# A minibinder on the helical face of a type II secretion system F family protein

The binder covered a largely helical surface of a type II secretion system F family protein from Latilactobacillus sakei. Phenylalanines and aliphatic side chains made up one side of the site, while the other held charged and polar residues together with a tryptophan.

Target sequence: MYKLRQQAQFYADFLQLLGRLLENGFSLQQAFAFLPIVFPKQRQWLNQVNQALEKGDSLAVSLAHVDFPTDYVGQIELTELQGNLGQCLWHLGQIQSIRQKRRREIRGVLAYPLFLLAFLGA

Starting binder, 84 residues: DDDEEELIEELEELIEEAKEAVSDGDTDKVKKIMKKIARILLDVMDDDDDPMSEELQKEIDKTLKYLLKFFAALKKKKKSDSDD

The two are predicted to dock like this:
């Protein structure tokens, strides 16, 4: 549970920050020099993506190497062809953040009744 | 409670500290300040329900443009150190 939640939150943060960096004039190379400073726990994951980028792979292909969610990879691939990568990454990060927020809300709605049942039932 | 205004003031202070560190050639201080700025930006960008104000959005974009300048300054410092 913790691993999936931490990974999903990292994906949201990663996509949002990377998208914002690109929109403000960072190259992918510059962004991937900066990201491990911000996300030290995911430094190896980020380094794997950067190694594929340095070999000339697209961002979509590079993310596929680290098993990034396939639907996001596909959308990134389409956007790379169109030239609006920063906006795509920002939007995907917002979508991912909303999904994590909805998962928290659903668990929060269920956690209080379950806590009460456990507390009172015991 | 003016949490956004406090964040804007903090970002402005860190930008000015980073400008001074770049002028002084203190690469380690620039990196530390860039890290602080990036963590603040992540907290702001990951804000849950509240849309960012126009003022905060402008400050974020301004801050990112300065980060790009700071990266350029770091490249100059690394190149100068390698000239040995």
């Amino acid at each position: 549970m913790y691993k999936l939640r931490q990974q999903a939150q990292f994906y949201a943060d990663f996509l949002q920050l990377l998208g914002r960096l690109l929109e403000n004039g960072f190259s992918l190379q510059q962004a991937f020099a900066f990201l491990p400073i911000v996300f030290p726990k995911q430094r190896q994951w980020l380094n794997q993506v950067n190694q594929a980028l340095e070999k000339g792979d697209s961002l979509a292909v590079s993310l596929a190497h680290v098993d990034f969610p396939t639907d996001y990879v596909g959308q990134i691939e389409l956007t790379e062809l169109q030239g609006n990568l920063g906006q795509c990454l920002w939007h995907l990060g917002q979508i991912q953040s909303i999904r994590q927020k909805r998962r928290r809300e659903i668990r929060g709605v269920l956690a209080y009744p379950l806590f009460l049942l456990a507390f009172l039932g015991a | 409670d003016d949490d956004e205004e406090e964040l804007i003031e903090e970002l402005e202070e860190l930008i000015e500290e980073a400008k001074e560190a770049v002028s002084d050639g203190d690469t380690d201080k620039v990196k530390k300040i860039m890290k602080k700025i990036a963590r603040i930006l992540l907290d702001v960008m990951d804000d849950d329900d509240d849309p960012m104000s126009e003022e905060l959005q402008k400050e974020i974009d301004k801050t990112l443009k300065y980060l790009l300048k700071f990266f350029a300054a770091l490249k100059k410092k690394k190149k100068s150190d390698s000239d040995d």

All structures and binding outcomes here were computed, with nothing measured at the bench.

Binder helix 2 ran from target F34 and I37 toward D13, R20 and W90. The following loop reached target K101, and helix 3 returned across target N24 and F26. Each variant was made from, and compared with, the best design up to that point, called the reference.

## The two helices over the middle of the site

For A38F+K65F+K75R, the predicted binding verdict was strongly unfavorable. Binder A38, on helix 2, had nestled against target F34 and V38, whereas K65 and K75 on helix 3 only grazed the target. The variant could not be placed reliably. A phenyl ring may not fit where a methyl sat, though the three changes were not separated.

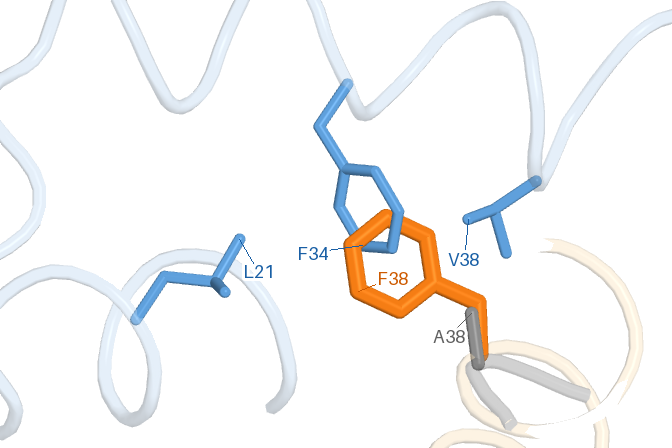
A38F is laid onto the earlier pose, with the old side chain gray, the new one orange, and target L21, F34 and V38 blue. The close-ups each come from a single predicted structure, whose polar contacts are dashed; the text goes by what most predictions agree on, which may be fewer bonds.

D61T came out far behind the reference in predicted binding. The helix 3 aspartate had formed a salt bridge with target R20, and with threonine there was no dependable binding mode. Losing the negative charge beside that arginine was a plausible cause.

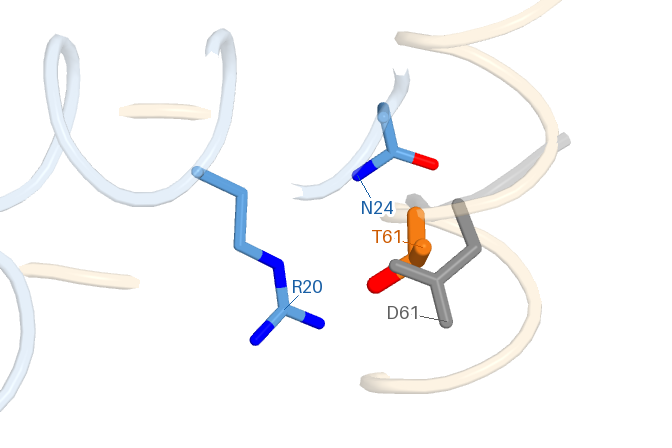
D61T is overlaid on the earlier pose beside target R20 and N24.

Once L64M was introduced, the modelled interaction weakened. Binder L64, on helix 3, had rested against target R20 and N24, and the variant's position was uncertain. Methionine is also hydrophobic, so leucine's branched, less flexible shape may have mattered.

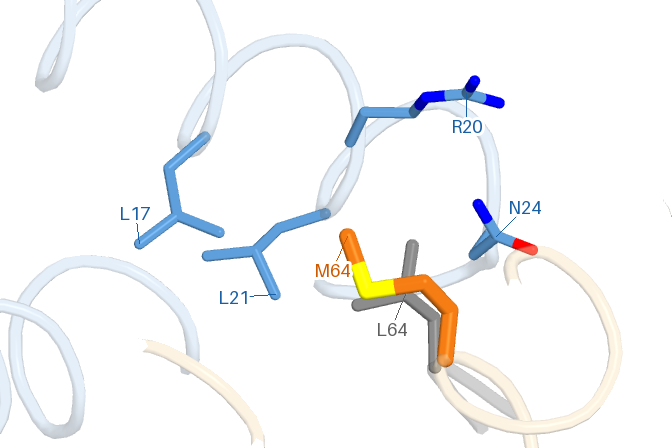
L64M is shown with target L17, R20, L21 and N24.

## The polar patch at the end of helix 2

For M45D+D46N+D50F, the computed verdict on binding was strongly favorable, and this variant became the reference. Binder M45 had lain against target R20 and W90. D45 kept both contacts and added a salt bridge to R20, a hydrogen bond to W90 and a backbone hydrogen bond with target Q94. Binder D61, meanwhile, gave up its own bridge to that arginine.

Binder D46 had hydrogen-bonded to target Q9 but sat near the like charge of D13, whereas neutral N46 bonded to target D13, Q16 and S97. Loop position 50 made no lasting contact before or after. Better charge matching probably helped, although this variant could not apportion the credit.

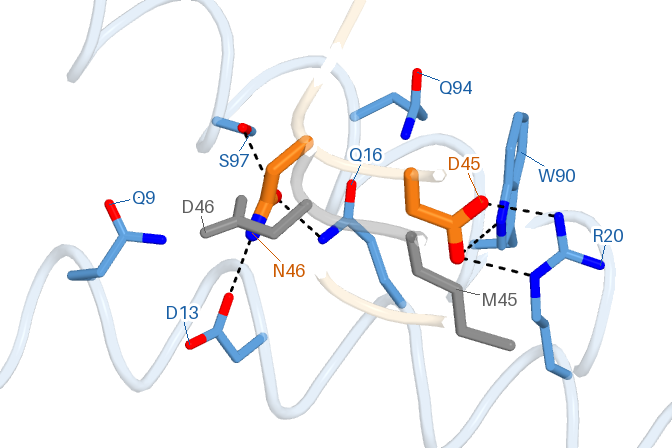
M45D+D46N is shown among target Q9, D13, Q16, R20, W90, Q94 and S97.

## Helix 3 and an outlying loop

D61N was predicted to fall far behind the new reference. Binder D61 by now only brushed target N24, and asparagine gained a hydrogen bond to it. Elsewhere, however, binder D45 lost its packing on target R20, and binder D48 its salt bridge to target K101. Together with D61T, this suggested that the charge mattered even without a direct salt bridge.

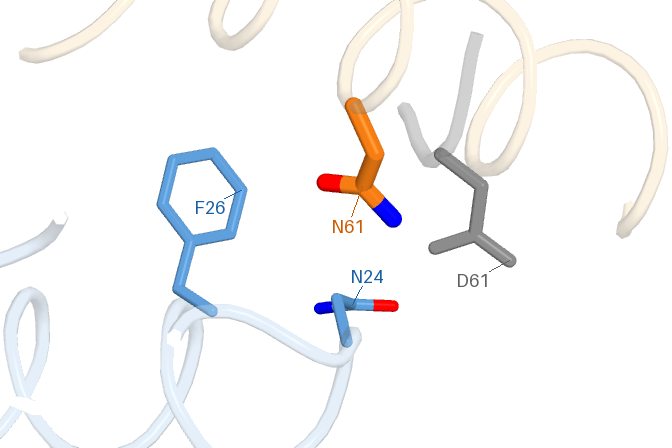
D61N is shown near target N24 and F26, with the old binder laid onto the new pose.

With G25K in the binder, the predicted interaction stayed about the same. Neither glycine nor lysine at this loop position engaged the target consistently, and the change was not kept.

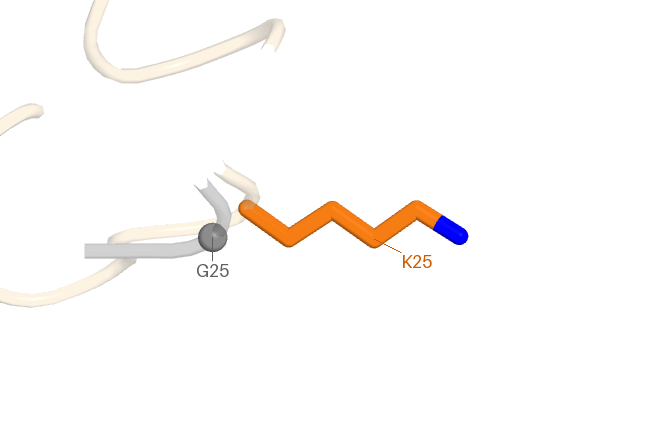
Binder change G25K is shown with no target residue near enough to draw.

## The hydrophobic patch around target F34

For M34L+D61N+L64I, the binding prediction was unfavorable. On helix 2, binder L34 kept methionine's contact with target F34 and added I37. Binder N61 again hydrogen-bonded to target N24, while I64 lay on target F26 and F34 instead of R20 and N24. The binder shifted, losing the bond from its N46 to target D13, so the new packing may have come at the expense of the original fit.

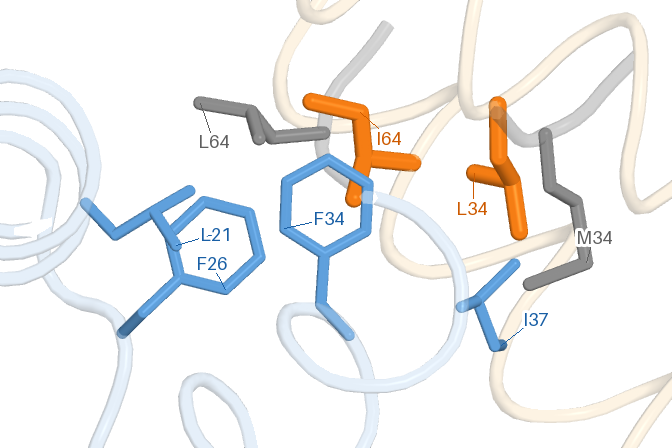
L64I+M34L is shown with target L21, F26, F34 and I37, the old binder superposed on the new pose.

M34L+K35A+Q57D trailed the reference by a wide margin in computed binding. Binder L34 still touched target F34, A35 settled on target I37 where lysine had only skimmed it, and position 57 on helix 3 stayed out of contact. Farther away, binder D45 lost its hold on target W90 and Q94. That loss could account for the decline, but the local contacts did not explain how it arose.

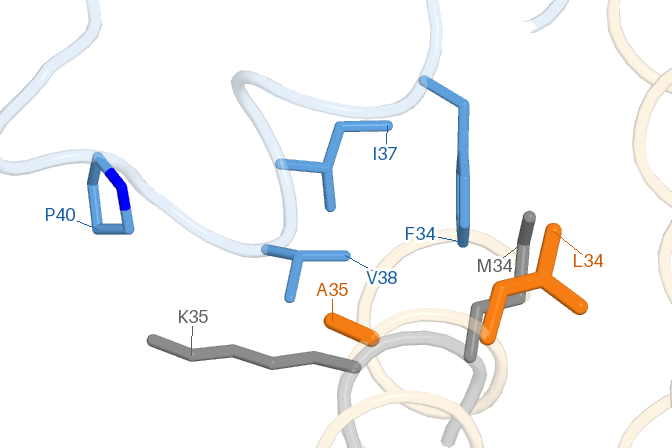
K35A+M34L is shown beside target F34, I37, V38 and P40.

## Along the binding face of helix 2

Once L42I was introduced, the predicted interaction strengthened, and the change was carried into the reference. Leucine had contacted target D13 and F39. Isoleucine kept both and reached target L17, while binder A38 regained target F34. Branching closer to the backbone apparently fitted the same hydrophobic volume more snugly into this spot.

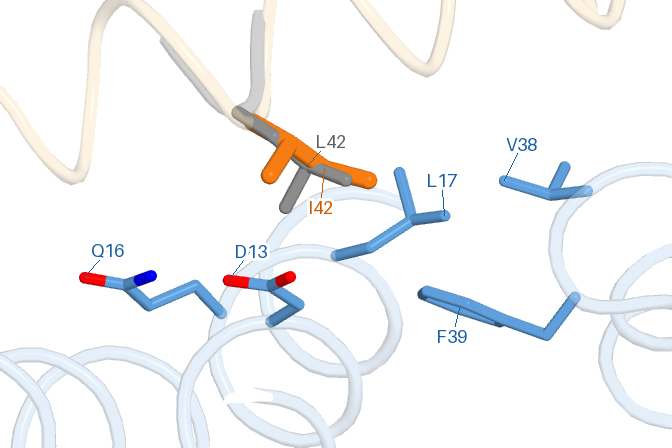
L42I is shown with target D13, Q16, L17, V38 and F39.

For D45G, the modelled verdict was strongly unfavorable. Glycine removed the salt bridge to target R20 and the hydrogen bonds with W90 and Q94, leaving only glancing contact. A new bridge from binder R39 to target D13 did not compensate. This single change pointed to the aspartate as an anchor, although glycine may also have loosened the helix.

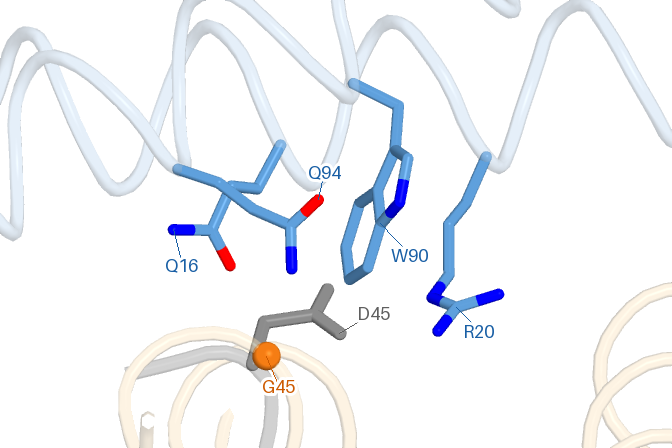
D45G is shown facing target Q16, R20, W90 and Q94.

K35A came out level with the reference in predicted binding and was not retained. Alanine leaned on target I37 just as lysine had, so the long charged side chain seemed dispensable. This also made M34L or Q57D the likelier cause of the earlier decline with M34L+K35A+Q57D, though the reference had since changed.

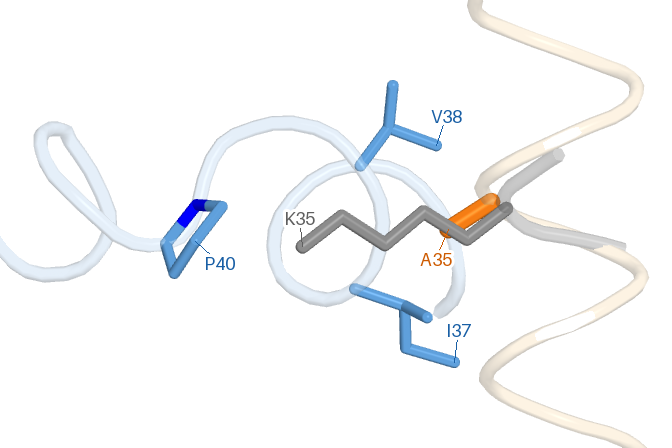
K35A is shown next to target I37, V38 and P40.

## The hydrophobic patch and its rim

With K75Q, the computed interaction persisted essentially unaltered, and the reference stood. Neither side chain at this helix 3 position held a steady contact with the target, which fitted the indifference to charge.

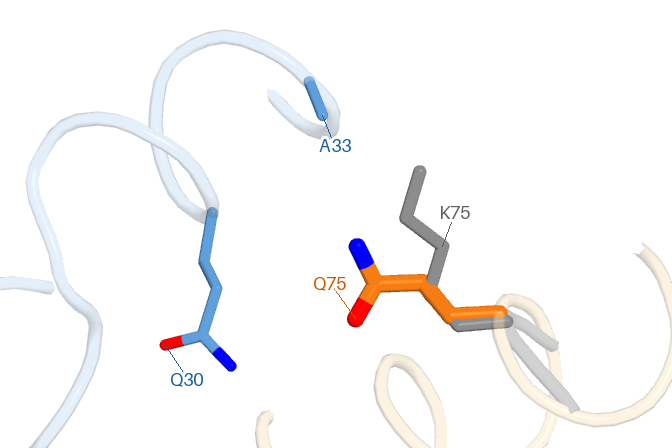
K75Q is shown with target Q30 and A33.

For F71Y, the predicted verdict was neutral, and phenylalanine stayed. The helix 3 ring had touched target F26, Q30, A33 and F34, and tyrosine kept all but F34. The site seemed to accommodate the added hydroxyl without gaining from it.

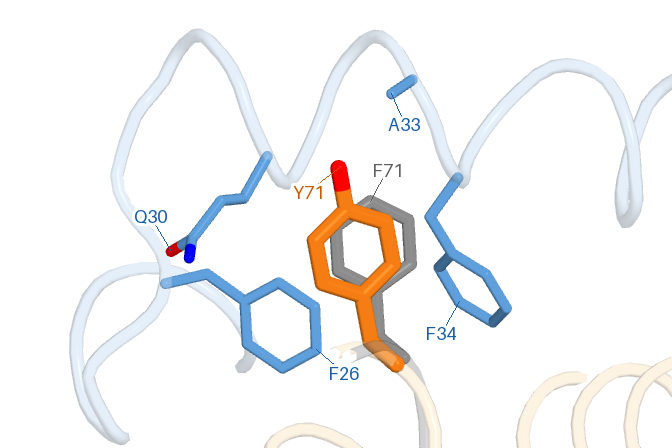
F71Y is shown against target F26, Q30, A33 and F34.

K31A+A38V+D49Y was predicted to bind less well than the reference. The changes at binder positions 31 and 49 removed faint contacts with target I37 and K101, respectively. Valine touched target L17, F34 and V38 as alanine had, but binder I42 lost target L17. As with A38F, extra bulk may have held helix 2 off the surface, though neither change was made alone.

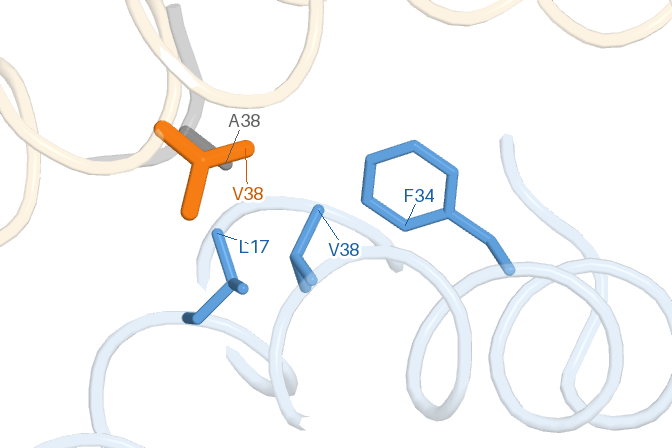
A38V is shown among target L17, F34 and V38.

## Across both sides of the interface

Once M34E+D48E+L67Y was introduced, the modelled interaction weakened sharply, and no trustworthy arrangement emerged. Binder M34 and L67 had both covered target F34, with L67 also on F26, while loop residue D48 had paired with target K101. D48E preserved the charge, so a carboxylate or a bulky phenol on the aromatic patch seemed the likelier trouble.

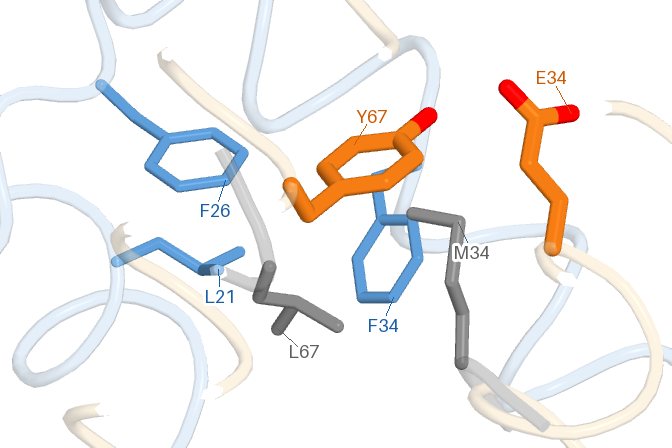
L67Y+M34E is shown with target L21, F26 and F34.

For K31Y+N46R+L68Q, the computed binding verdict was unfavorable. Binder Y31 lay on target I37, and Q68 kept leucine's contacts with target G25 and F26. R46 touched target Q9 and formed a salt bridge with D13, but gave up asparagine's hydrogen bonds to target D13, Q16 and S97. Binder A38 and I42 also lost target L17, and D45 its bond to target W90. The new charge pair was perhaps a poor trade for that network.

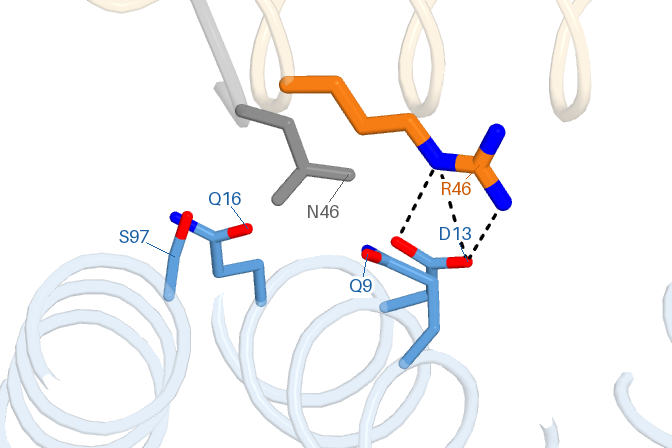
N46R is shown near target Q9, D13, Q16 and S97.

D45L+D48E+L68I landed far behind the reference in the prediction, with no settled position on the target. Leucine could not supply binder D45's polar bonds to target R20 and W90, a likely cause given D45G. The milder changes, at binder D48 opposite target K101 and binder L68 over target G25 and F26, could not be judged separately.

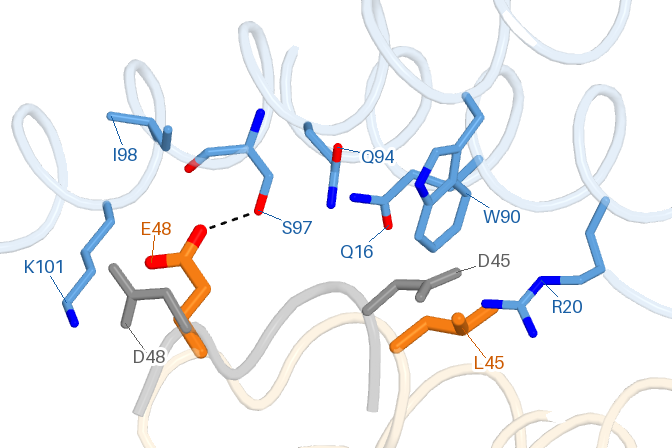
D45L+D48E is shown with target Q16, R20, W90, Q94 and K101.

With D61Y+K65L+L67Y, the predicted interaction became much weaker. Binder Y61 spread over target L17, R20, L21 and N24, where aspartate had hardly made contact. L65 exchanged lysine's hydrogen bond to target N24 for contact with target F26, and Y67 lost leucine's place on target F26 and F34. The binder moved, and its D45 no longer packed against target R20 and W90. The ring at 61 may have displaced that anchor.

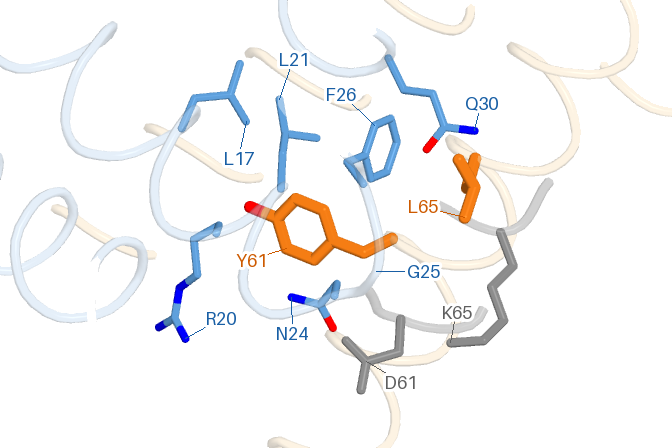
D61Y+K65L is shown by target L17, R20, L21, N24 and F26, with the old binder laid onto the new pose.

For K31T+I42E+F71W, the predicted verdict was strongly unfavorable, and the binder's placement was unresolved. Binder K31 had been marginal, but I42 had sat on target D13, L17 and F39, and F71 on the aromatic patch. Glutamate would put a charge next to both hydrophobic side chains and another acid, and tryptophan might crowd its site. Either could have contributed.

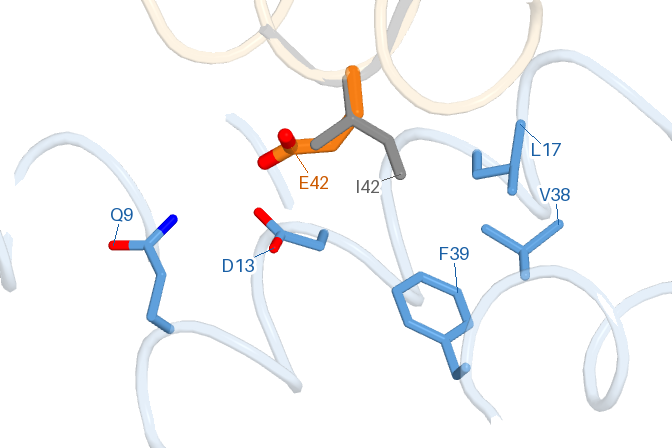
I42E is laid onto the earlier pose among target Q9, D13, L17, V38 and F39.

## What this surface wants from a binder

The best design carried L42I+M45D+D46N+D50F. It was predicted to bind far better than the start, with a confidently modelled interface.

Final sequence: DDDEEELIEELEELIEEAKEAVSDGDTDKVKKIMKKIARILIDVDNDDDFPMSEELQKEIDKTLKYLLKFFAALKKKKKSDSDD

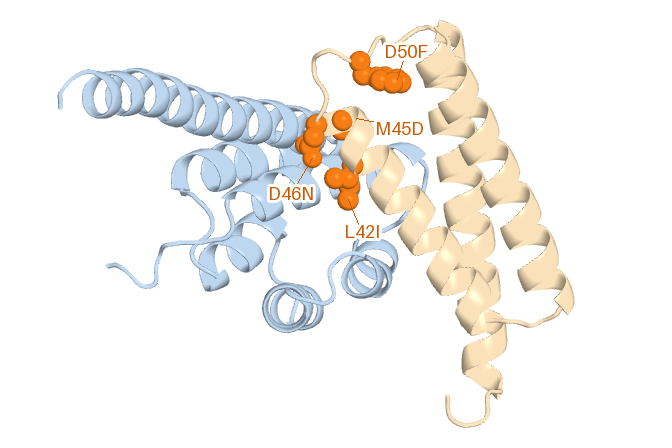
The final complex is shown with the target pale blue, the binder pale orange, and side chains that differ from the start as orange spheres.

On the polar side, the predictions favored aspartate at binder position 45, engaging target R20, W90 and Q94, and neutral asparagine at 46, bonding to target D13, Q16 and S97. Binder D48 paired with target K101, and aspartate was preferred at binder position 61 despite its slight final contact.

On the hydrophobic side, they favored isoleucine over leucine at binder position 42. The best design also kept a small alanine at 38, methionine at 34, leucines at 64, 67 and 68, and phenylalanine at 71, where tyrosine did about as well. Binder positions 25, 35 and 75 tolerated the single changes tried.

The predictions argued most directly against removing the binder's acids at 45 and 61 or placing methionine at 64. On the less certain evidence of combined changes, they also discouraged bulk at 38, tyrosine at 67, arginine at 46, and glutamate at 34 or 42.